The binder covered a surface of NADH-quinone oxidoreductase subunit F from Bacteroidales where an exposed β-strand lay beside helices, with a largely hydrophobic patch between them and a loop at one edge.

Target sequence: METKIKDITGAEITVTDLKEAVRQCRECLASPYLMPSGHTVGENHAYMLRQLLALQRRKREHGGQRP

Starting nanobody sequence: EVQLVESGGGLVQPGGSLRLSCAASGFTFDEGNMYWVRQAPGKGLEWVATISWSGAFIYYVDSVKGRFTISRDNAKKSLYLQMNSLRAEDTAVYYCARREDNGFDPNPSERDFDYRGQGTLVTVSS

All structures and binding effects described here were computed, and however plausible, none was measured. Numbering runs sequentially along each chain, without an antibody scheme.

Initially, binder CDR2 made backbone hydrogen bonds to target Thr14 and Thr16, and set Phe57 against target Ile13, Val15, Ala21, Gln24, Cys25 and Leu52. CDR3 reached target Ile13, Tyr33 and Met35. Every edit was made to the working design, the best nanobody so far.

## Design 1

Asp101Trp, in CDR3, left the modelled likelihood of binding about the same. Aspartate had grazed target Tyr33, whereas tryptophan rested against Tyr33 and Val41. The added contact brought no evident benefit, and the edit was not kept.

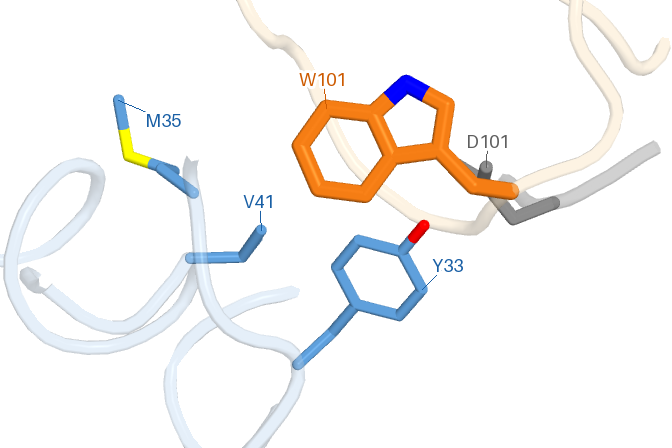
Asp101Trp is shown with the old side chain gray, the new one orange, and target Tyr33, Met35 and Val41 blue. The close-ups each come from a single predicted structure, whose polar contacts are dashed; only those that persist from model to model count as bonds in the text.

## Design 2

With Ile58Lys in CDR2, the nanobody was about as likely to bind, by the model. Both residues lay against target Thr16 and hydrogen-bonded to Thr14 through the backbone, which probably explained the tolerance. Isoleucine stayed.

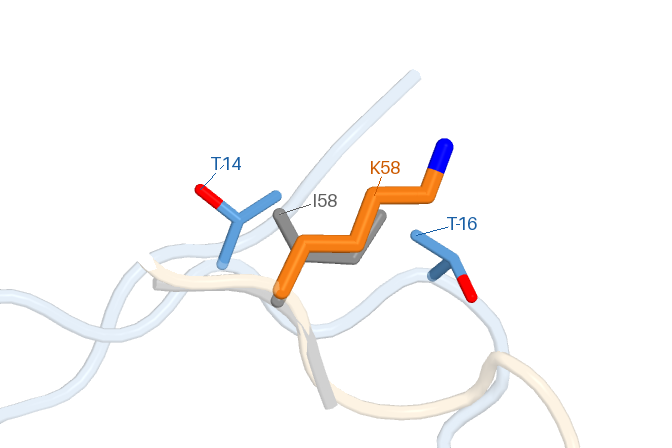
Ile58Lys appears beside target Thr14 and Thr16.

## Design 3

The CDR2 edits Ser54His and Ala56His made binding less likely in the model. Ser54 had skirted target Glu20 and Gln24, while Ala56 fitted against Glu20 and Ala21. The variant could not be placed reliably; two rings may have crowded this helix.

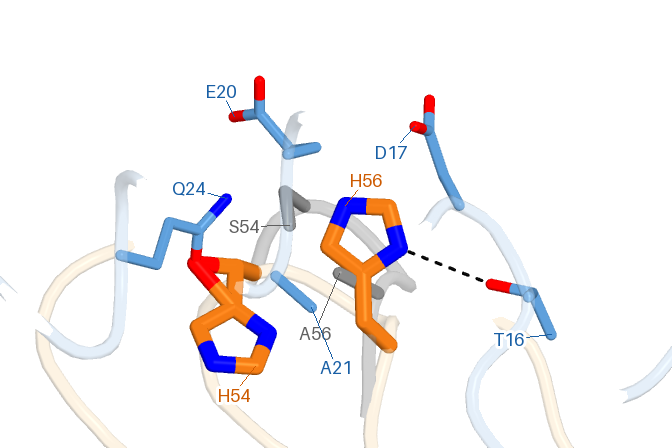
Ser54His and Ala56His are shown near target Thr16, Glu20, Ala21 and Gln24.

## Design 4

The model judged Phe57Asn with Asp101Phe less likely to bind. No dependable pose emerged. Since position 101 had tolerated an aromatic residue, the likelier cause was replacing the ring on the target's hydrophobic patch with a small, polar amide.

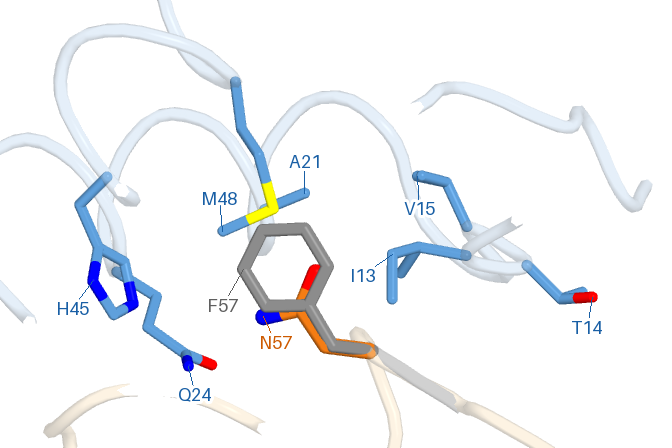
Phe57Asn is overlaid on the earlier pose, with target Ile13, Val15, Ala21 and Gln24.

## Design 5

Combining Ser52Lys in CDR2 with Phe104Thr in CDR3 lowered the predicted likelihood of binding. Ser52 had hydrogen-bonded to target Gln24, and Phe104 had brushed target residues including His45 and Met48. With the new pose uncertain, neither edit could be singled out.

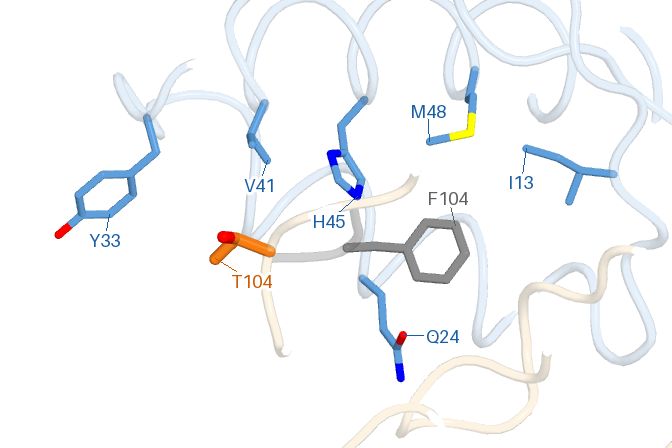
Phe104Thr is drawn among target Ile13, Gln24, Val41, His45 and Met48.

## Design 6

Trp53Tyr, in CDR2, made the nanobody far more likely to bind, by the model. Tyrosine preserved tryptophan's packing against target Gln24 and added a hydrogen bond to Glu27, while binder Ser54 gained one to Gln24. A smaller ring tipped with a hydroxyl apparently suited this polar helix face. This became the working design.

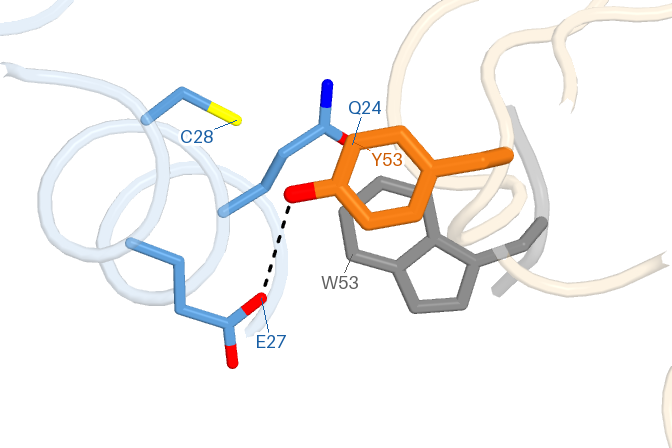
Trp53Tyr appears with target Gln24, Glu27 and Cys28.

## Design 7

After the CDR2 edits Ser52Arg and Tyr59Arg, binding was predicted to be far less likely. Serine had bonded to target Gln24, and tyrosine had covered target strand residues Glu12 and Ile13. Long, charged replacements may have fitted poorly, but no trustworthy pose showed how.

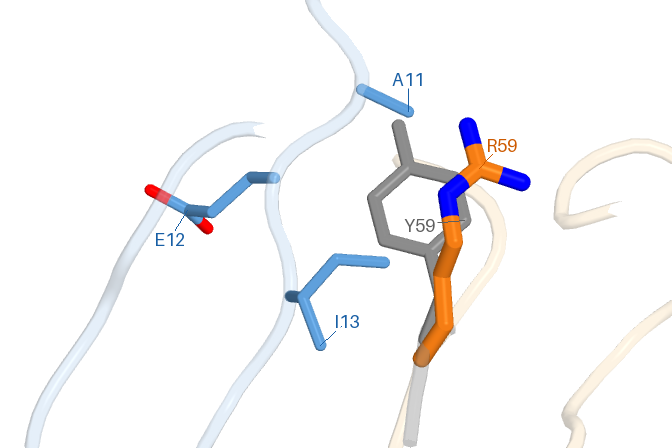
Tyr59Arg is shown beside target Ala11, Glu12 and Ile13.

## Design 8

Ala56Ile with Asp105Ile was much less likely to bind, according to the model. Ile56 retained alanine's contacts, while CDR3 position 105 shifted from target Pro36 to Met35 and Val41. However, binder Ser52 lost its bond to target Gln24, and binder Phe57 and Ile58 lost packing against target Met48 and Thr16, respectively. Extra bulk may have unsettled CDR2.

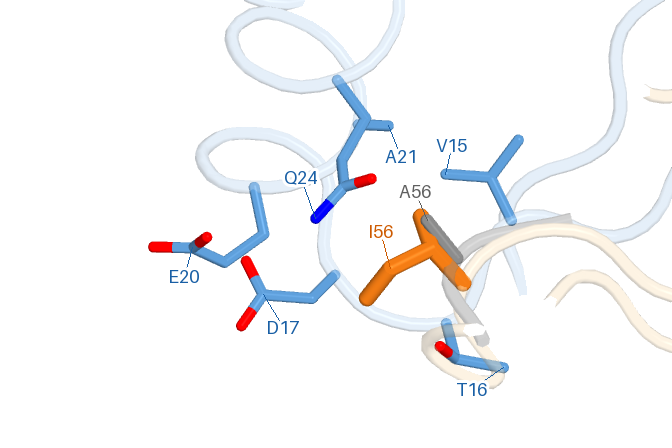
Ala56Ile is drawn with target Thr16, Glu20, Ala21 and Gln24.

## Design 9

The modelled chance of binding fell sharply with Ala56Tyr and Pro106Ile. Ala56 had nestled against target Glu20 and Ala21, and Pro106 against target Ile13. The new arrangement was uncertain, leaving both crowding in CDR2 and lost rigidity in CDR3 as possible causes.

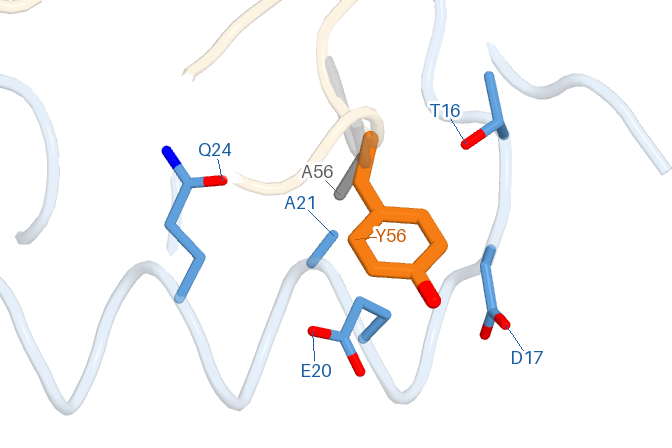
Ala56Tyr is overlaid on the earlier pose, near target Thr16, Glu20 and Ala21.

## Design 10

Together, Gly103Ala and Ser109Thr in CDR3 made binding more likely in the model. Glycine had grazed target Val41, and alanine also grazed Leu34; position 109 had no stable contact before or after. Binder Tyr59 gained packing and a hydrogen bond with target Asp7, while binder Pro106 left target Ile13. The benefit may have come indirectly, through loop shape. Both edits were carried forward.

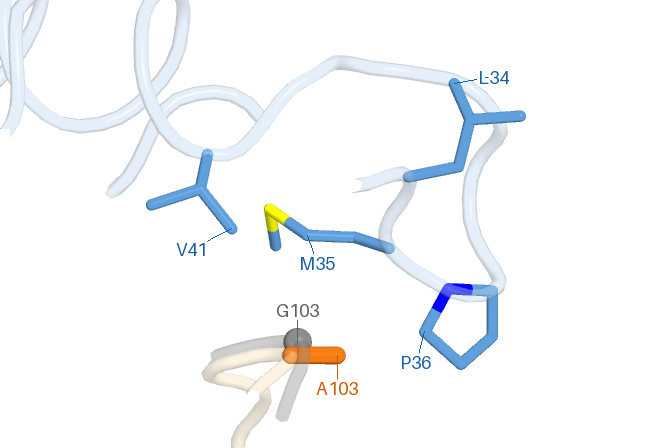
Gly103Ala appears with target Leu34, Met35, Pro36 and Val41.

## Design 11

Tyr53Gly left the nanobody far less likely to bind, by the model. Tyrosine had lain against target Gln24 and Cys28 and bonded to Glu27; glycine held no lasting contact. Binder Ser52 and Ser54 also lost their bonds to Gln24, and Phe57 its contact with target Met48, suggesting that the ring had braced its neighbors.

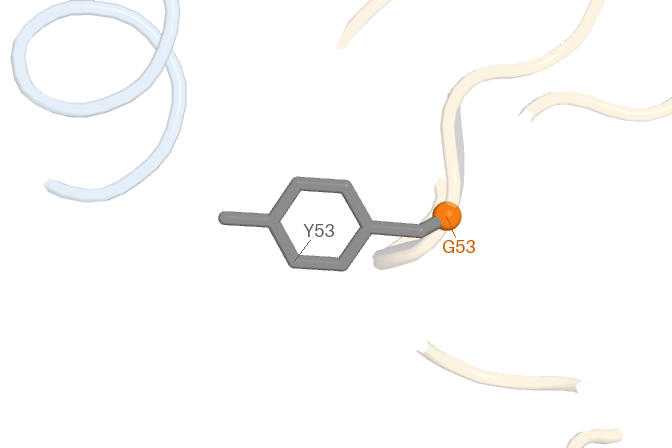
Tyr53Gly is shown with the old binder overlaid on the new pose and no target residue close enough to draw.

## Design 12

The model rated Tyr53Thr far less likely to bind. It found no convincing pose. Threonine kept a hydroxyl, but was presumably too short to reach target Glu27 or cover Gln24 and Cys28.

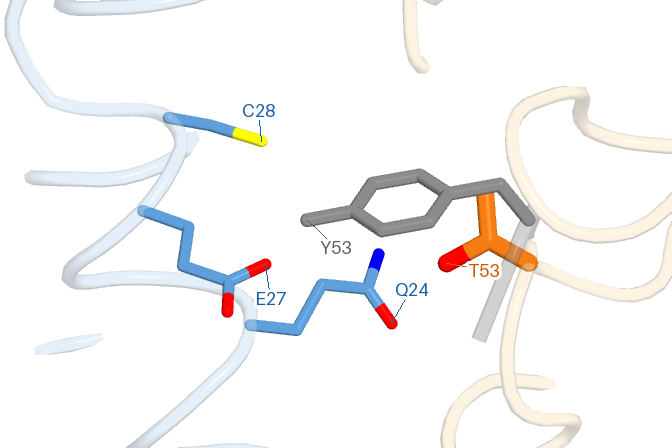
Tyr53Thr is drawn beside target Gln24, Glu27 and Cys28.

## Design 13

With Gly55Asn and Thr109Leu, binding became less likely in the model. CDR2 position 55 kept its backbone bond to target Thr16, and position 109 still lacked steady contact. In CDR3, Pro106 and Glu110 gained packing against target Met35 and Pro36, while Phe104 and Asp105 lost it against target Ile13 and Pro36. These exchanges did not clearly explain the decline.

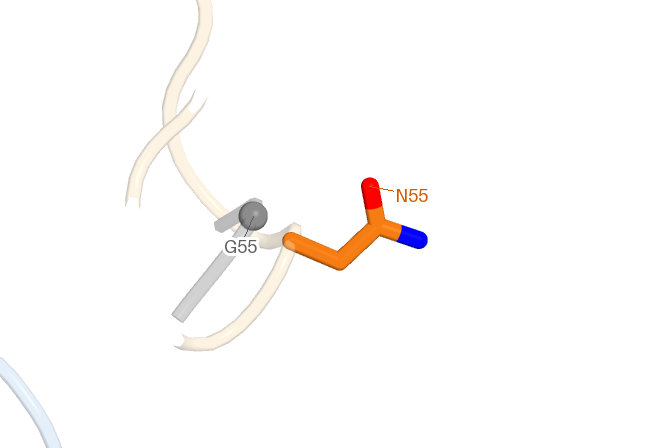
Gly55Asn is shown with no target residue near enough to draw.

## Design 14

Tyr53Ser plus Ala56Asn greatly reduced the predicted likelihood of binding. No reliable pose remained. Removing the ring from target Gln24, Glu27 and Cys28 could have sufficed, so the effect of asparagine beside target Glu20 and Ala21 was unresolved.

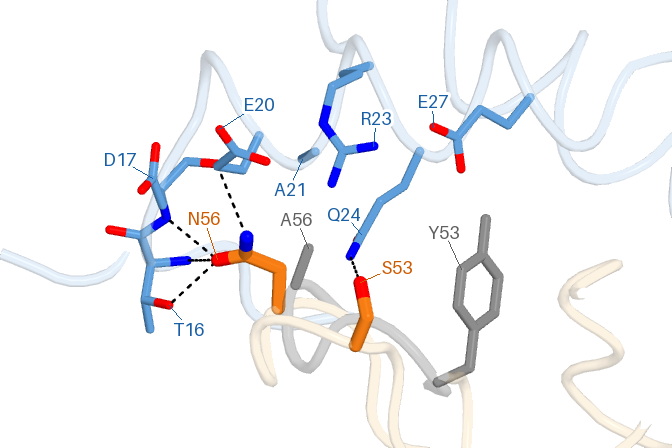
Tyr53Ser and Ala56Asn appear with target Glu20, Ala21, Gln24 and Glu27.

## Design 15

A nanobody carrying Ala56Ser and Phe57Glu was far less likely to bind, by the model. Its placement was uncertain. Serine added little bulk beside target Ala21, so putting a charge where phenylalanine had covered the hydrophobic patch was probably the greater cost.

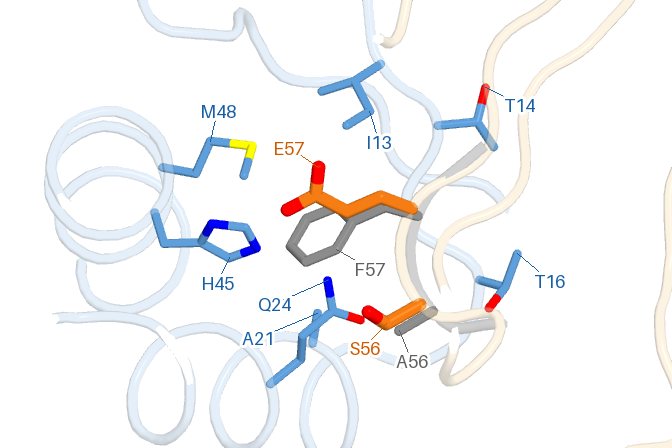
Ala56Ser and Phe57Glu are overlaid on the earlier pose, with target Ile13, Thr16, Ala21 and Met48.

## Design 16

Pairing Tyr53Thr with Arg111Gly made predicted binding far less likely. Arg111, in CDR3, had leaned on target Pro36, and the variant had no dependable pose. Tyr53Thr alone had already caused a large drop, obscuring any contribution from Arg111Gly.

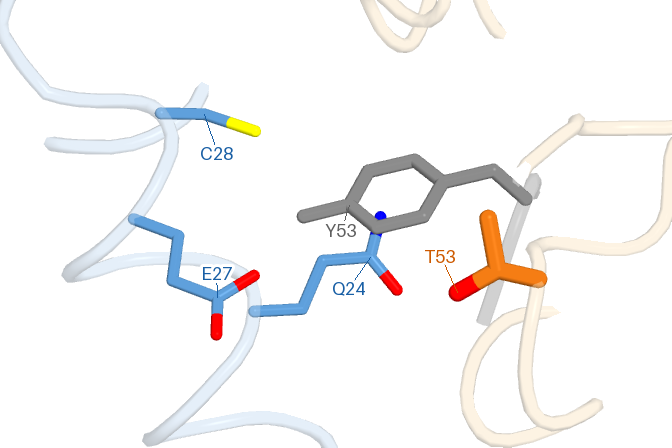
Tyr53Thr is shown with target Gln24, Glu27 and Cys28.

## Design 17

By the model, Asp101Arg with Asp105Glu was more likely to bind. Where Asp101 had skimmed target Tyr33, arginine formed a salt bridge with target Glu27. Position 105 went from packing against target Pro36 to lightly touching Met35 and Pro36. Binder Asn102 gained a backbone hydrogen bond to target Ser31, and binder Glu110 settled against Pro36. Charge pairing plausibly helped, though neither edit was tested alone. Both entered the working design.

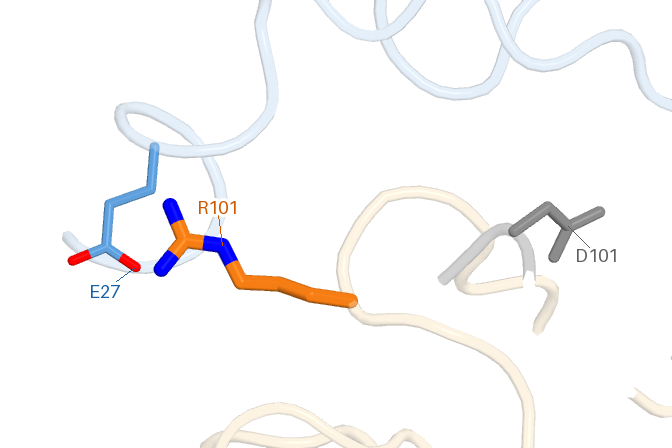
Asp101Arg appears with target Glu27, the old binder overlaid on the new pose.

## Design 18

Binding was far less likely in the model after Asn102Ile and Phe104Leu. These CDR3 positions had bonded to target Ser31 and rested against target His45, respectively. The variant could not be positioned with confidence; altered loop shape or lost aromatic packing may have contributed.

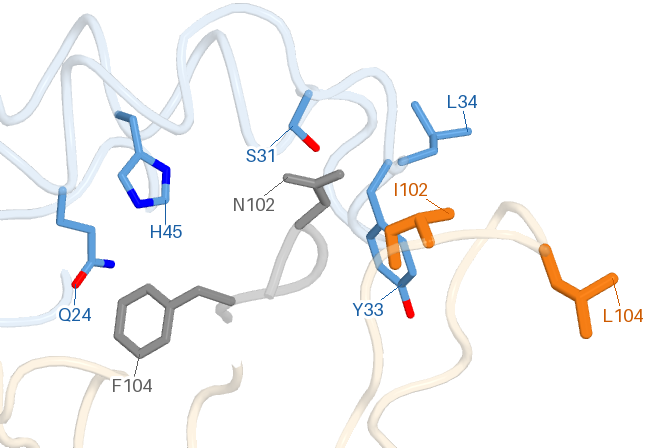
Asn102Ile and Phe104Leu are overlaid on the earlier pose, near target Ser31, Tyr33 and His45.

## Design 19

Phe57Tyr with Arg101Asn was predicted to be much less likely to bind. No reliable pose was obtained. Tyrosine may have pushed a hydroxyl into the hydrophobic patch, and neutral asparagine could not preserve the salt bridge to target Glu27. The working design stayed unchanged.

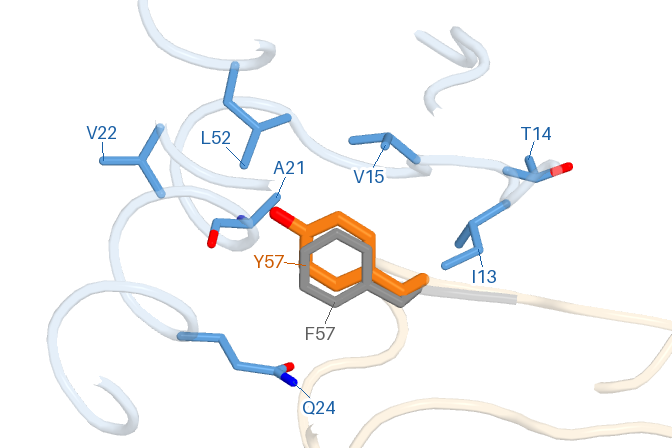
Phe57Tyr is overlaid on the earlier pose, among target Ile13, Val15, Ala21 and Leu52.

## The resulting interface

Design 17 was the best overall, carrying Trp53Tyr, Asp101Arg, Gly103Ala, Asp105Glu and Ser109Thr. By the model, it was far more likely to bind than the starting nanobody.

Final sequence: EVQLVESGGGLVQPGGSLRLSCAASGFTFDEGNMYWVRQAPGKGLEWVATISYSGAFIYYVDSVKGRFTISRDNAKKSLYLQMNSLRAEDTAVYYCARRERNAFEPNPTERDFDYRGQGTLVTVSS

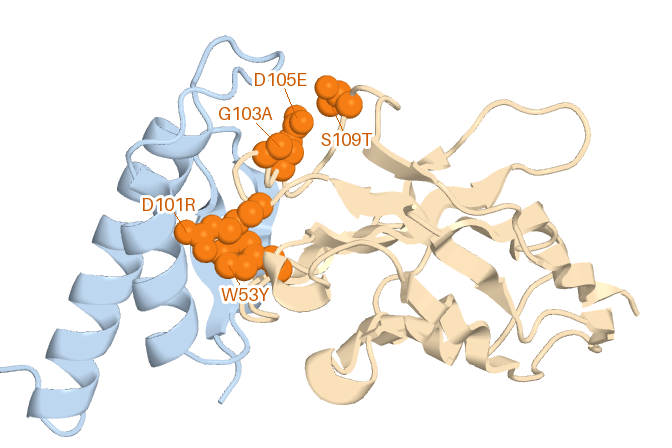
The final complex is shown with the target pale blue, the binder pale orange, and side chains differing from the start as orange spheres.

The predictions favored an interface built on binder CDR2: phenylalanine at 57 for the hydrophobic patch, tyrosine at 53 for target Gln24, Glu27 and Cys28, serines at 52 and 54 bonding to Gln24, and a small alanine at 56. Backbone bonds from binder positions 55, 56 and 58 held target Thr14 and Thr16, with 58 tolerating lysine. In CDR3, the favored combination included Arg101 opposite target Glu27, Asn102 at target Ser31, Ala103 against target Tyr33 and Phe104 against target His45.

The clearest thing to avoid was a small residue at binder position 53. The predictions also disfavored larger residues at 56, more polar ones at 57 and long, positively charged ones at 52, although that evidence came entirely from paired edits.